How does a binder hold a surface made mostly of loops, where exposed phenylalanines sit among arginines, lysines and a few acidic groups? It has to cover the rings while finding partners for the charges and backbone groups around them. That is the problem at this site on tRNA pseudouridine synthase A from Saprospirales, and the binder here is a nanobody.

Target sequence: MKVTRYAVELAYRGTAYAGWQRQPNAVSVEETIDTALITILGSPVKLVGCGRTDAGVHASQYVAHFDYAGDLPKRLLARLNRYLPDDIALSGIFGVPPEMHARFSATGRSYTYRISLVKDPFRTDTVAWLPALKHLDREAMRAAAAVVLEYDEFAPFCKTNSDAFTMKCNVTESRWQFDGTEMVYHISANRFLRGMVRLIVGMCLQVGAGKLELSAVRTALDRQQRLPKPLSAPAAGLFLSQVRYADRGSWIDIL

Starting nanobody: EVQLVESGGGLVQAGDSLRLSCTASGRVSDIYLVAWFRQAPGKEREFVSVIELIDGATDYADSVRGRFSISADSAKNTVYLQMNSLKPEDTAVYYCAVNLDQVRPSIYKESSYDHWGQGTQVTVSS

Modelled complex:
Amino acid sequence: MKVTRYAVELAYRGTAYAGWQRQPNAVSVEETIDTALITILGSPVKLVGCGRTDAGVHASQYVAHFDYAGDLPKRLLARLNRYLPDDIALSGIFGVPPEMHARFSATGRSYTYRISLVKDPFRTDTVAWLPALKHLDREAMRAAAAVVLEYDEFAPFCKTNSDAFTMKCNVTESRWQFDGTEMVYHISANRFLRGMVRLIVGMCLQVGAGKLELSAVRTALDRQQRLPKPLSAPAAGLFLSQVRYADRGSWIDIL
Amino acid sequence: EVQLVESGGGLVQAGDSLRLSCTASGRVSDIYLVAWFRQAPGKEREFVSVIELIDGATDYADSVRGRFSISADSAKNTVYLQMNSLKPEDTAVYYCAVNLDQVRPSIYKESSYDHWGQGTQVTVSS
Repeated sequence: MKVTRYAVELAYRGTAYAGWQRQPNAVSVEETIDTALITILGSPVKLVGCGRTDAGVHASQYVAHFDYAGDLPKRLLARLNRYLPDDIALSGIFGVPPEMHARFSATGRSYTYRISLVKDPFRTDTVAWLPALKHLDREAMRAAAAVVLEYDEFAPFCKTNSDAFTMKCNVTESRWQFDGTEMVYHISANRFLRGMVRLIVGMCLQVGAGKLELSAVRTALDRQQRLPKPLSAPAAGLFLSQVRYADRGSWIDIL
Repeated sequence: EVQLVESGGGLVQAGDSLRLSCTASGRVSDIYLVAWFRQAPGKEREFVSVIELIDGATDYADSVRGRFSISADSAKNTVYLQMNSLKPEDTAVYYCAVNLDQVRPSIYKESSYDHWGQGTQVTVSS
């Protein structure tokens, strides 16, 4: 049997999950989809994701790959979607070259961070409502986001104190979008450090609240040192919104 | 620029273990991926393993999965390939290679790597 590599595009609401990555004593998105694949395909399949997401973080677009010997069953996408919980949906399955790797072939990723200034009972877990933060200065928040574009190393915005080889990221988009009581942060880069987006949003919120001077942010970035009081914004507001691949147009839709 | 020095090769018997080292110098903060490739006599160079330095994600060729383990020590600017349960077919020159540019078509292809070490010989006798 010839082994073929397939890419899967999907979305998920992360509220009920301990992130994407399989964990020994917690439910993950990866494990949930693996179980569905093994059940429907009737053979061992190992899903490889495009990256980790923290517990409670969402994805409006996520990519994974798996290898399978032989032809896929007809209507596989529909069967998977009927099997999966309501908070996970597959949008496509594609034939890809054997050298495509969901994580390593990605050329860039984008996130959005969603904040509502009004409590919303219809979005209890897919938006951040932060009632302790009052009187946010929106122009200060725009300025804080713009500072991110001036740098290429981001040690102040890394969740671990790790001795990683590099803190380099090429950030190509960092901006706030304000619409009435809604605030959305947009960020795009070739890669991200662990916890990076939530720490950047936390910084923007502190600057907007007058609790952190932009000059202190610049000093931390210039010196590659922690901020005085780092804040990680809640997971509920964070969405992985895009994963980019140079060869995406060559992927063959199996549906 | 970036320079790479492999070490740890040698002659061993089937079933033995070896640990290869790849030490990077120069502009090491630019390194995104470190990979091991190998070339057996009379064969093309083939992918063995890769590690992403930012968060430690790895991949392996099927022929070595479960036997080889790649890891990094950022304090020493060194990547290791732990090779367990060695077989005669693992006999090859092992090369480390680095990728500095995140736009690449495949981690499995030599063309995705910008700098290469000189290689270290591993010989596994039966």

Each chain is numbered sequentially, without an antibody numbering scheme. All structures and changes in binding described here are computed, not measured. Every variant is made from the best design so far and compared with it, and substituted positions always belong to the binder.

Q: What does G to R at position 56, in CDR2, do?

A: The variant is predicted to bind more tightly and becomes the best design so far. Glycine has no steady contact with the target, whereas arginine forms a salt bridge with the target's D163 and a hydrogen bond to its backbone. Engaging this acidic loop residue probably explains the gain.

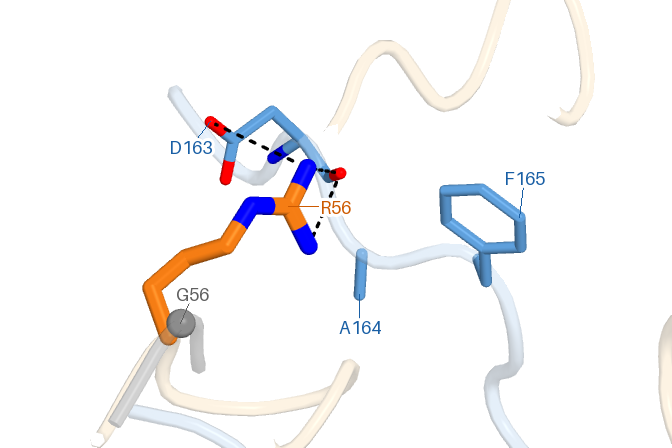
G to R at position 56 beside target D163, A164 and F165, with the old side chain gray, the new one orange and target residues blue. The close-ups each come from a single predicted structure, whose polar contacts are dashed; a bond that most other predictions lack is treated as absent in the text.

Q: What about I to G at position 31, in CDR1, with L to Y at position 53, in CDR2?

A: This variant scores far below the best design so far. The light touch of position 31 on the target's T166 and R191 disappears, while tyrosine lies against the target's F165 as leucine does. Glycine may loosen CDR1, or tyrosine may be too bulky, but the two effects cannot be separated.

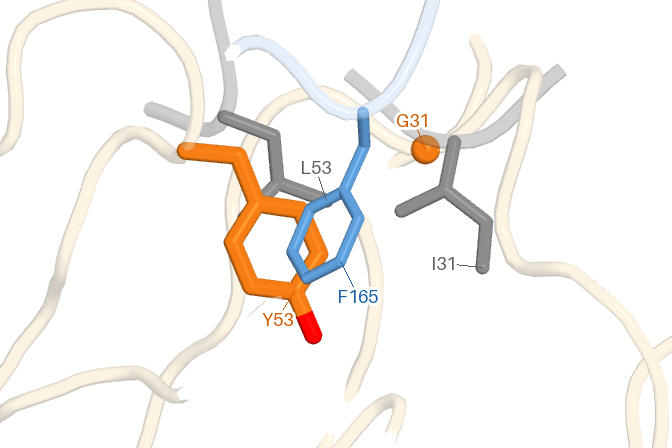
L to Y at position 53 and I to G at position 31, with target F165.

Q: How does Y to R at position 108, in CDR3, fare?

A: It is expected to be a much weaker binder. The tyrosine rests against the target's E99, and arginine keeps no steady contact, although its charge complements glutamate. The ring's fit seems to matter more than that pairing, and the target's nearby R5 may repel another positive group.

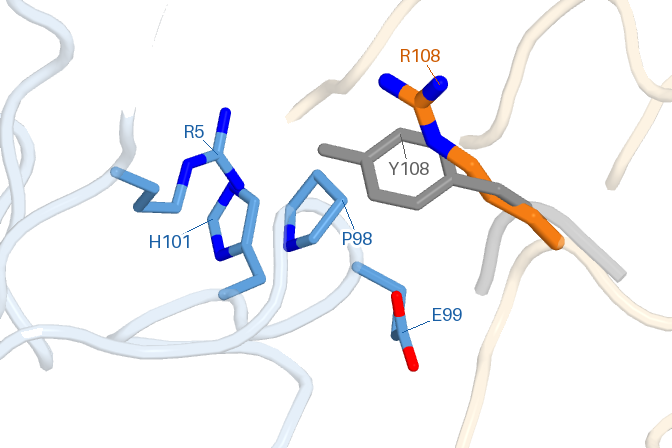
Y to R at position 108, with target R5, P98, E99 and H101.

Q: What follows from V to I at position 34, R to N at position 56, D to S at position 101 and R to I at position 104?

A: The variant scores above the best design so far, and all four substitutions are kept. Position 56 gives up its salt bridge and now only grazes the target's R52 and D163. Positions 34 and 101 make no steady contact before or after, and 104 only skims the target. Elsewhere, the binder's V28 meets the target's F165, while its D59 and Q102 gain hydrogen bonds to the target's H101 and N190. The benefit may be indirect, and no single substitution can claim it.

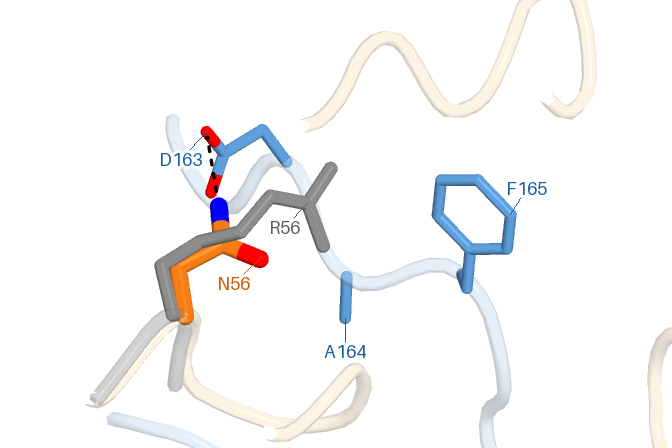
R to N at position 56, with target D163, A164 and F165.

Q: And L to A at position 53 with V to I at position 103, in CDR3?

A: This pair is expected to make a stronger binder and is carried forward. Alanine loses leucine's side-chain contact with the target's F165 but keeps the hydrogen bond between their backbones, and position 103 leaves the target's T107. Meanwhile, the binder's I31 gains a backbone hydrogen bond to the target's R191. A smaller residue at 53 may let the loops settle closer, though its share is not isolated.

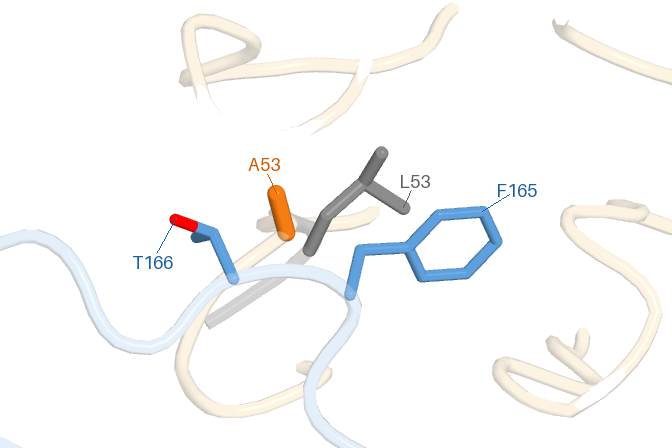
L to A at position 53, with target F165 and T166.

Q: What comes of I to V at position 31, L to F at position 33, I to L at position 54 and I to N at position 104?

A: The result is predicted to bind more weakly. Positions 31 and 33 keep their contacts with the target's R191 and F104, position 54 adds the target's F192, and 104 stays marginal. However, the binder's D59 loses its hydrogen bond to the target's H101, and its S29 leaves the target's K168. The changed shapes may shift neighboring residues.

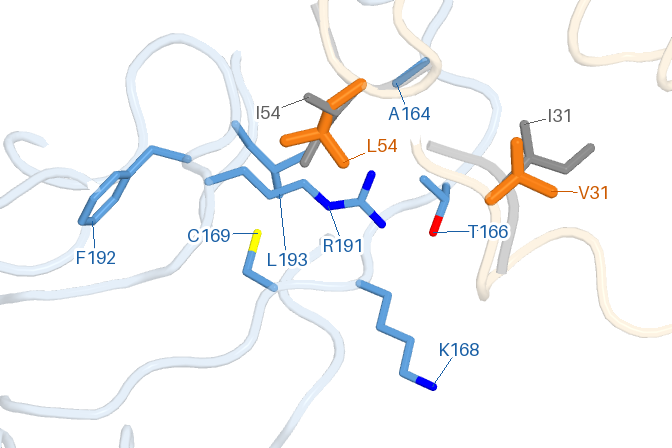
I to L at position 54 and I to V at position 31, with target residues including T166, R191, F192 and L193.

Q: What does N to R at position 56 do in this background?

A: It scores below the best design so far. By now the asparagine donates a hydrogen bond to the backbone of the target's D163. Arginine replaces this with a salt bridge, and the binder's D55 loses its contact with the target's R194. The hydrogen bond appears to be worth more here than the charge pair.

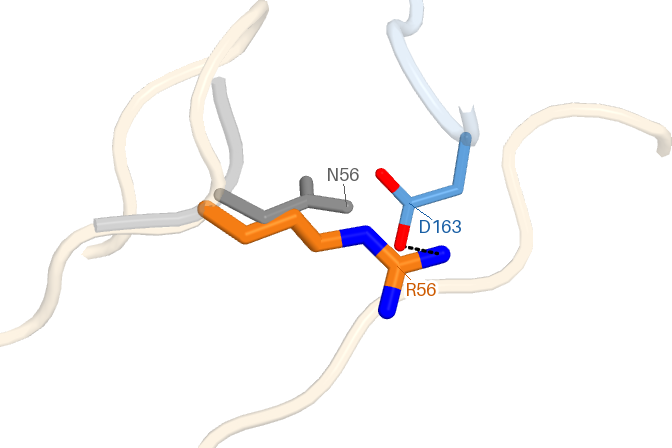
N to R at position 56, with target D163.

Q: How about V to L at position 28, S to D at position 29, E to D at position 52 and N to S at position 56?

A: Together they are expected to make a weaker binder. Position 28 stays peripheral, but aspartate at 29 brings negative charge near the target's E153 and loses serine's contact with the target's K168. Position 52 keeps its salt bridge to the target's R103 but leaves the neighboring F104, and serine at 56 loses the hydrogen bond to the target's D163. Any of these could contribute.

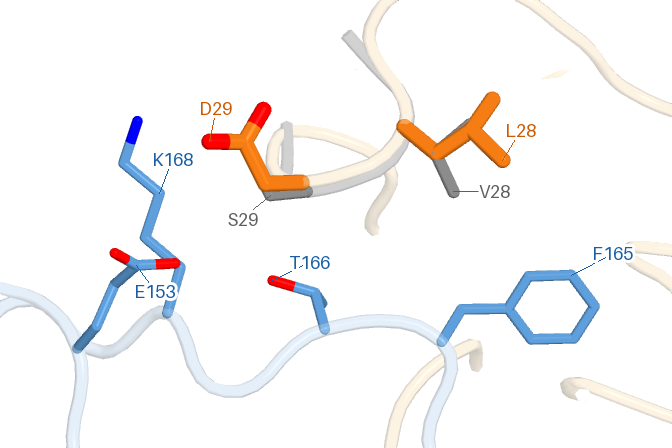
S to D at position 29 and V to L at position 28, with target E153, F165, T166 and K168.

Q: What happens with E to D at position 52 and P to L at position 105?

A: The variant is predicted to bind more weakly. Aspartate again pairs with the target's R103 but misses its F104, suggesting that glutamate's extra methylene lets one side chain serve both. Position 105 only brushes the target's E99 either way, although removing proline could also alter CDR3.

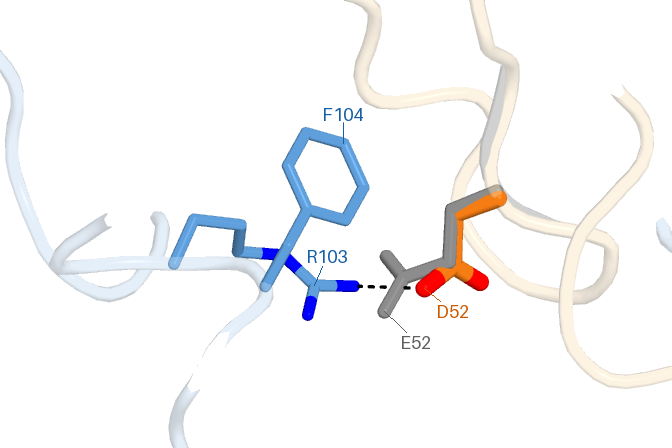
E to D at position 52, with target R103 and F104.

Q: And I to Y at position 54, also with P to L at position 105?

A: This combination scores below the best design so far. Tyrosine keeps isoleucine's contacts with the target's T166, R191 and L193, and adds hydrogen bonds to R191 and the backbone of the target's K168. Yet the binder's I31 loses its own bond to that arginine, so the new bonds may come at a neighbor's expense. Leucine at 105, still marginal, may also carry a cost.

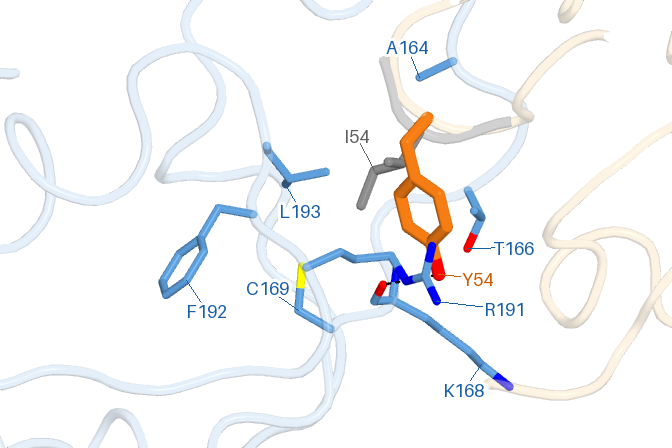
I to Y at position 54, with target residues including T166, K168, R191 and L193.

Q: What is the effect of N to G at position 56 with S to D at position 112, in CDR3?

A: Predicted binding is far weaker. Glycine cannot make the side-chain hydrogen bond to the target's D163, and the link from the binder's I31 to the target's R191 goes too. Position 112 has no steady contact in either form, so the contacts do not reveal its part.

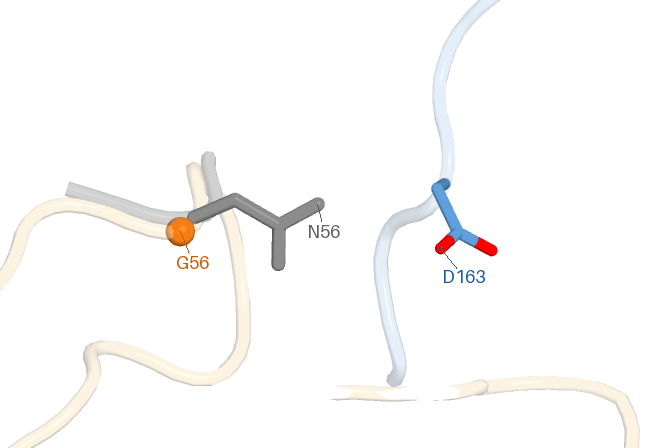
N to G at position 56, with target D163.

Q: What if N to G at position 56 comes with A to L at position 53?

A: This variant is expected to be a weaker binder. The bond to the target's D163 is again lost. Leucine leans on the target's F165, but the backbone hydrogen bond there disappears, as do contacts with the target's T166, K168 and R191. Flexible glycine, bulkier leucine or both may unseat the loops.

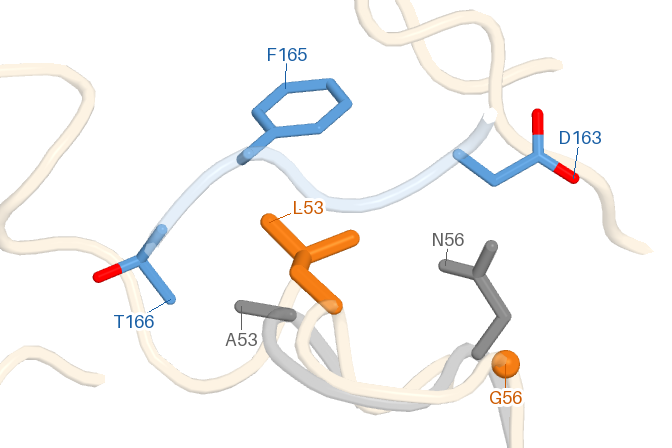
A to L at position 53 and N to G at position 56, with target D163, F165 and T166.

Q: Where do E to Y at position 52, A to I at position 53, D to N at position 59 and Q to Y at position 102 lead?

A: The variant scores far below the best design so far. The original residues supply a salt bridge to the target's R103 and hydrogen bonds to its F165, H101 and T107. Disturbing all four may be too much, but the variant cannot be placed reliably on the target, so its contacts are unknown.

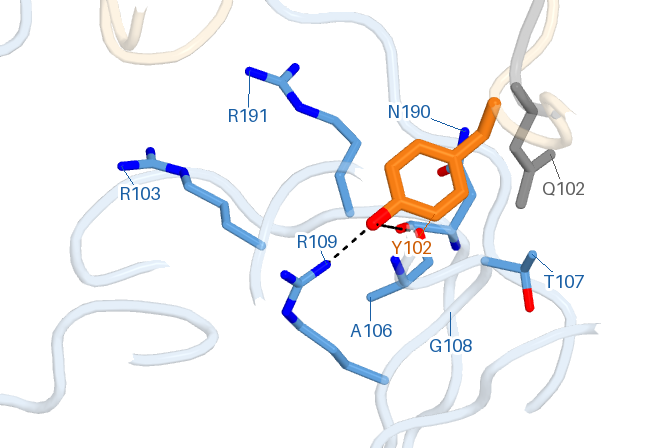
Q to Y at position 102, with target residues including T107, N190 and R191.

Q: How do I to S at position 54 and S to A at position 106 fare?

A: The pair is predicted to bind much more weakly. Serine keeps only the target's R191, losing isoleucine's contacts with T166 and L193, while position 106 still touches the target's E99. Lost nonpolar surface at 54 is the likelier cause, though it is not tested alone.

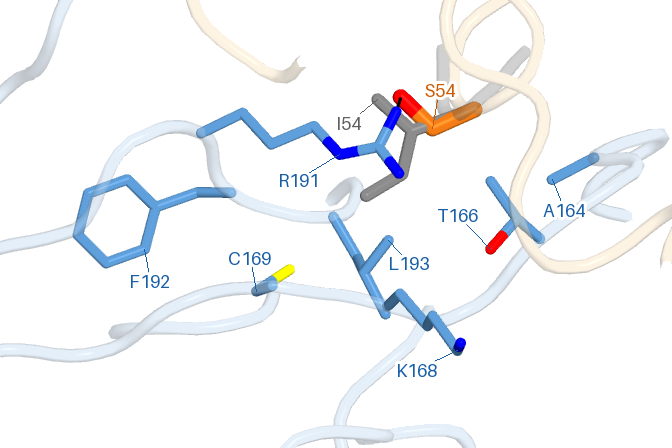
I to S at position 54, with target residues including T166, R191 and L193.

Q: What about Y to T at position 32, in CDR1?

A: A weaker binder is expected. Both residues lie against the target's R191, but with threonine the binder's I31 loses its backbone hydrogen bond to that arginine. The broad ring may help hold the two in register.

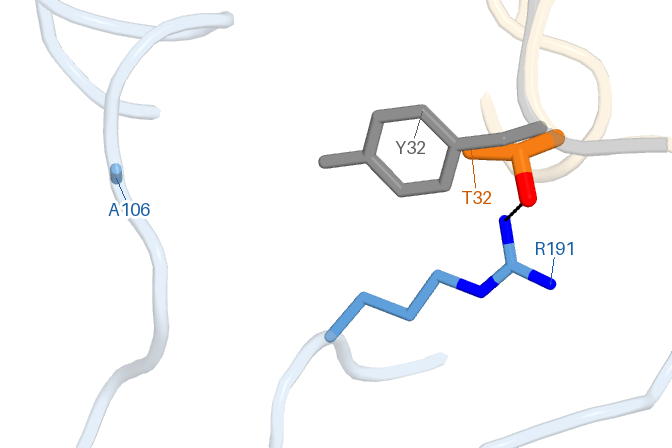
Y to T at position 32, with target A106 and R191.

Q: What does N to Y at position 56 bring?

A: It scores about level with the best design so far, which keeps its asparagine. Tyrosine still forms a hydrogen bond with the target's D163 and also spreads over A164 and F165. Keeping a hydrogen bond may be what counts, since the added surface brings no evident gain.

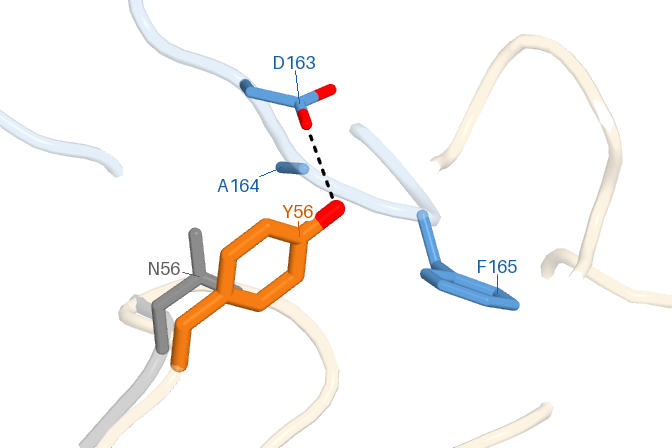
N to Y at position 56, with target D163, A164 and F165.

Q: And L to V at position 33, in CDR1?

A: The variant is predicted to bind more tightly, and valine is kept. Both side chains meet the target's F104. The binder's A57 leaves that ring, and its framework R65 now touches the target's K46, despite their like charges. These contacts do not clearly explain the gain, though compact valine may fit the ring better.

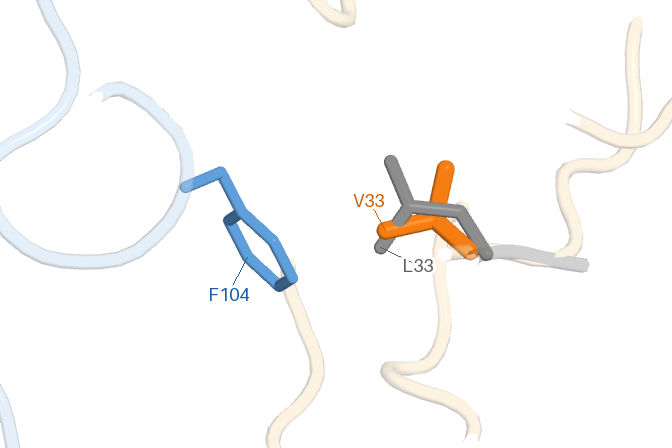
L to V at position 33, with target F104.

This last variant is the best overall, with a confidently modelled interface, and is expected to be a much stronger binder than the start. It carries the new residues V33, I34, A53, N56, S101, I103 and I104.

Final nanobody: EVQLVESGGGLVQAGDSLRLSCTASGRVSDIYVIAWFRQAPGKEREFVSVIEAIDNATDYADSVRGRFSISADSAKNTVYLQMNSLKPEDTAVYYCAVNLSQIIPSIYKESSYDHWGQGTQVTVSS

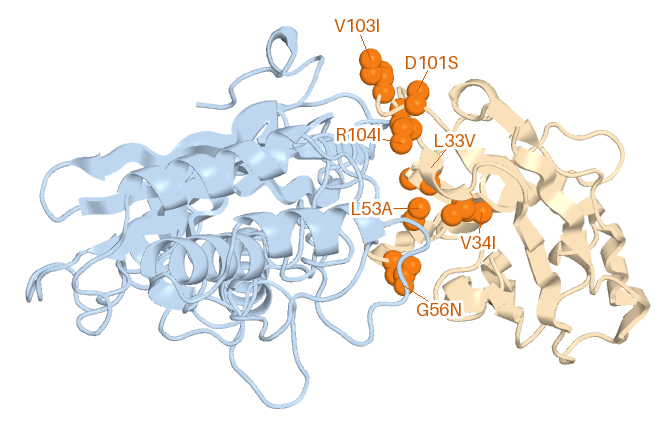
The final complex, with the target pale blue, the binder pale orange and side chains that differ from the start as orange spheres.

The predictions favor nonpolar cover for both target phenylalanines: the binder's V33, V50 and I107 around F104, and its V28, A72 and V79 around F165. They favor acidic partners for the target's basic groups, with the binder's E52 at R103, its D55 at R52, R103 and R194, and its D30 at K168. They also favor tyrosines at binder positions 32 and 108, against the target's R191 and E99, and a hydrogen-bond donor at 56 that reaches the target's D163. On evidence from combined substitutions, position 53 is best small and 54 best left as isoleucine.

The modelled results argue against glycine at 56, arginine at 108 and, less directly, a shorter acid at 52, serine at 54 or negative charge at 29. They also caution against adding a salt bridge or extra surface at the cost of an existing backbone hydrogen bond.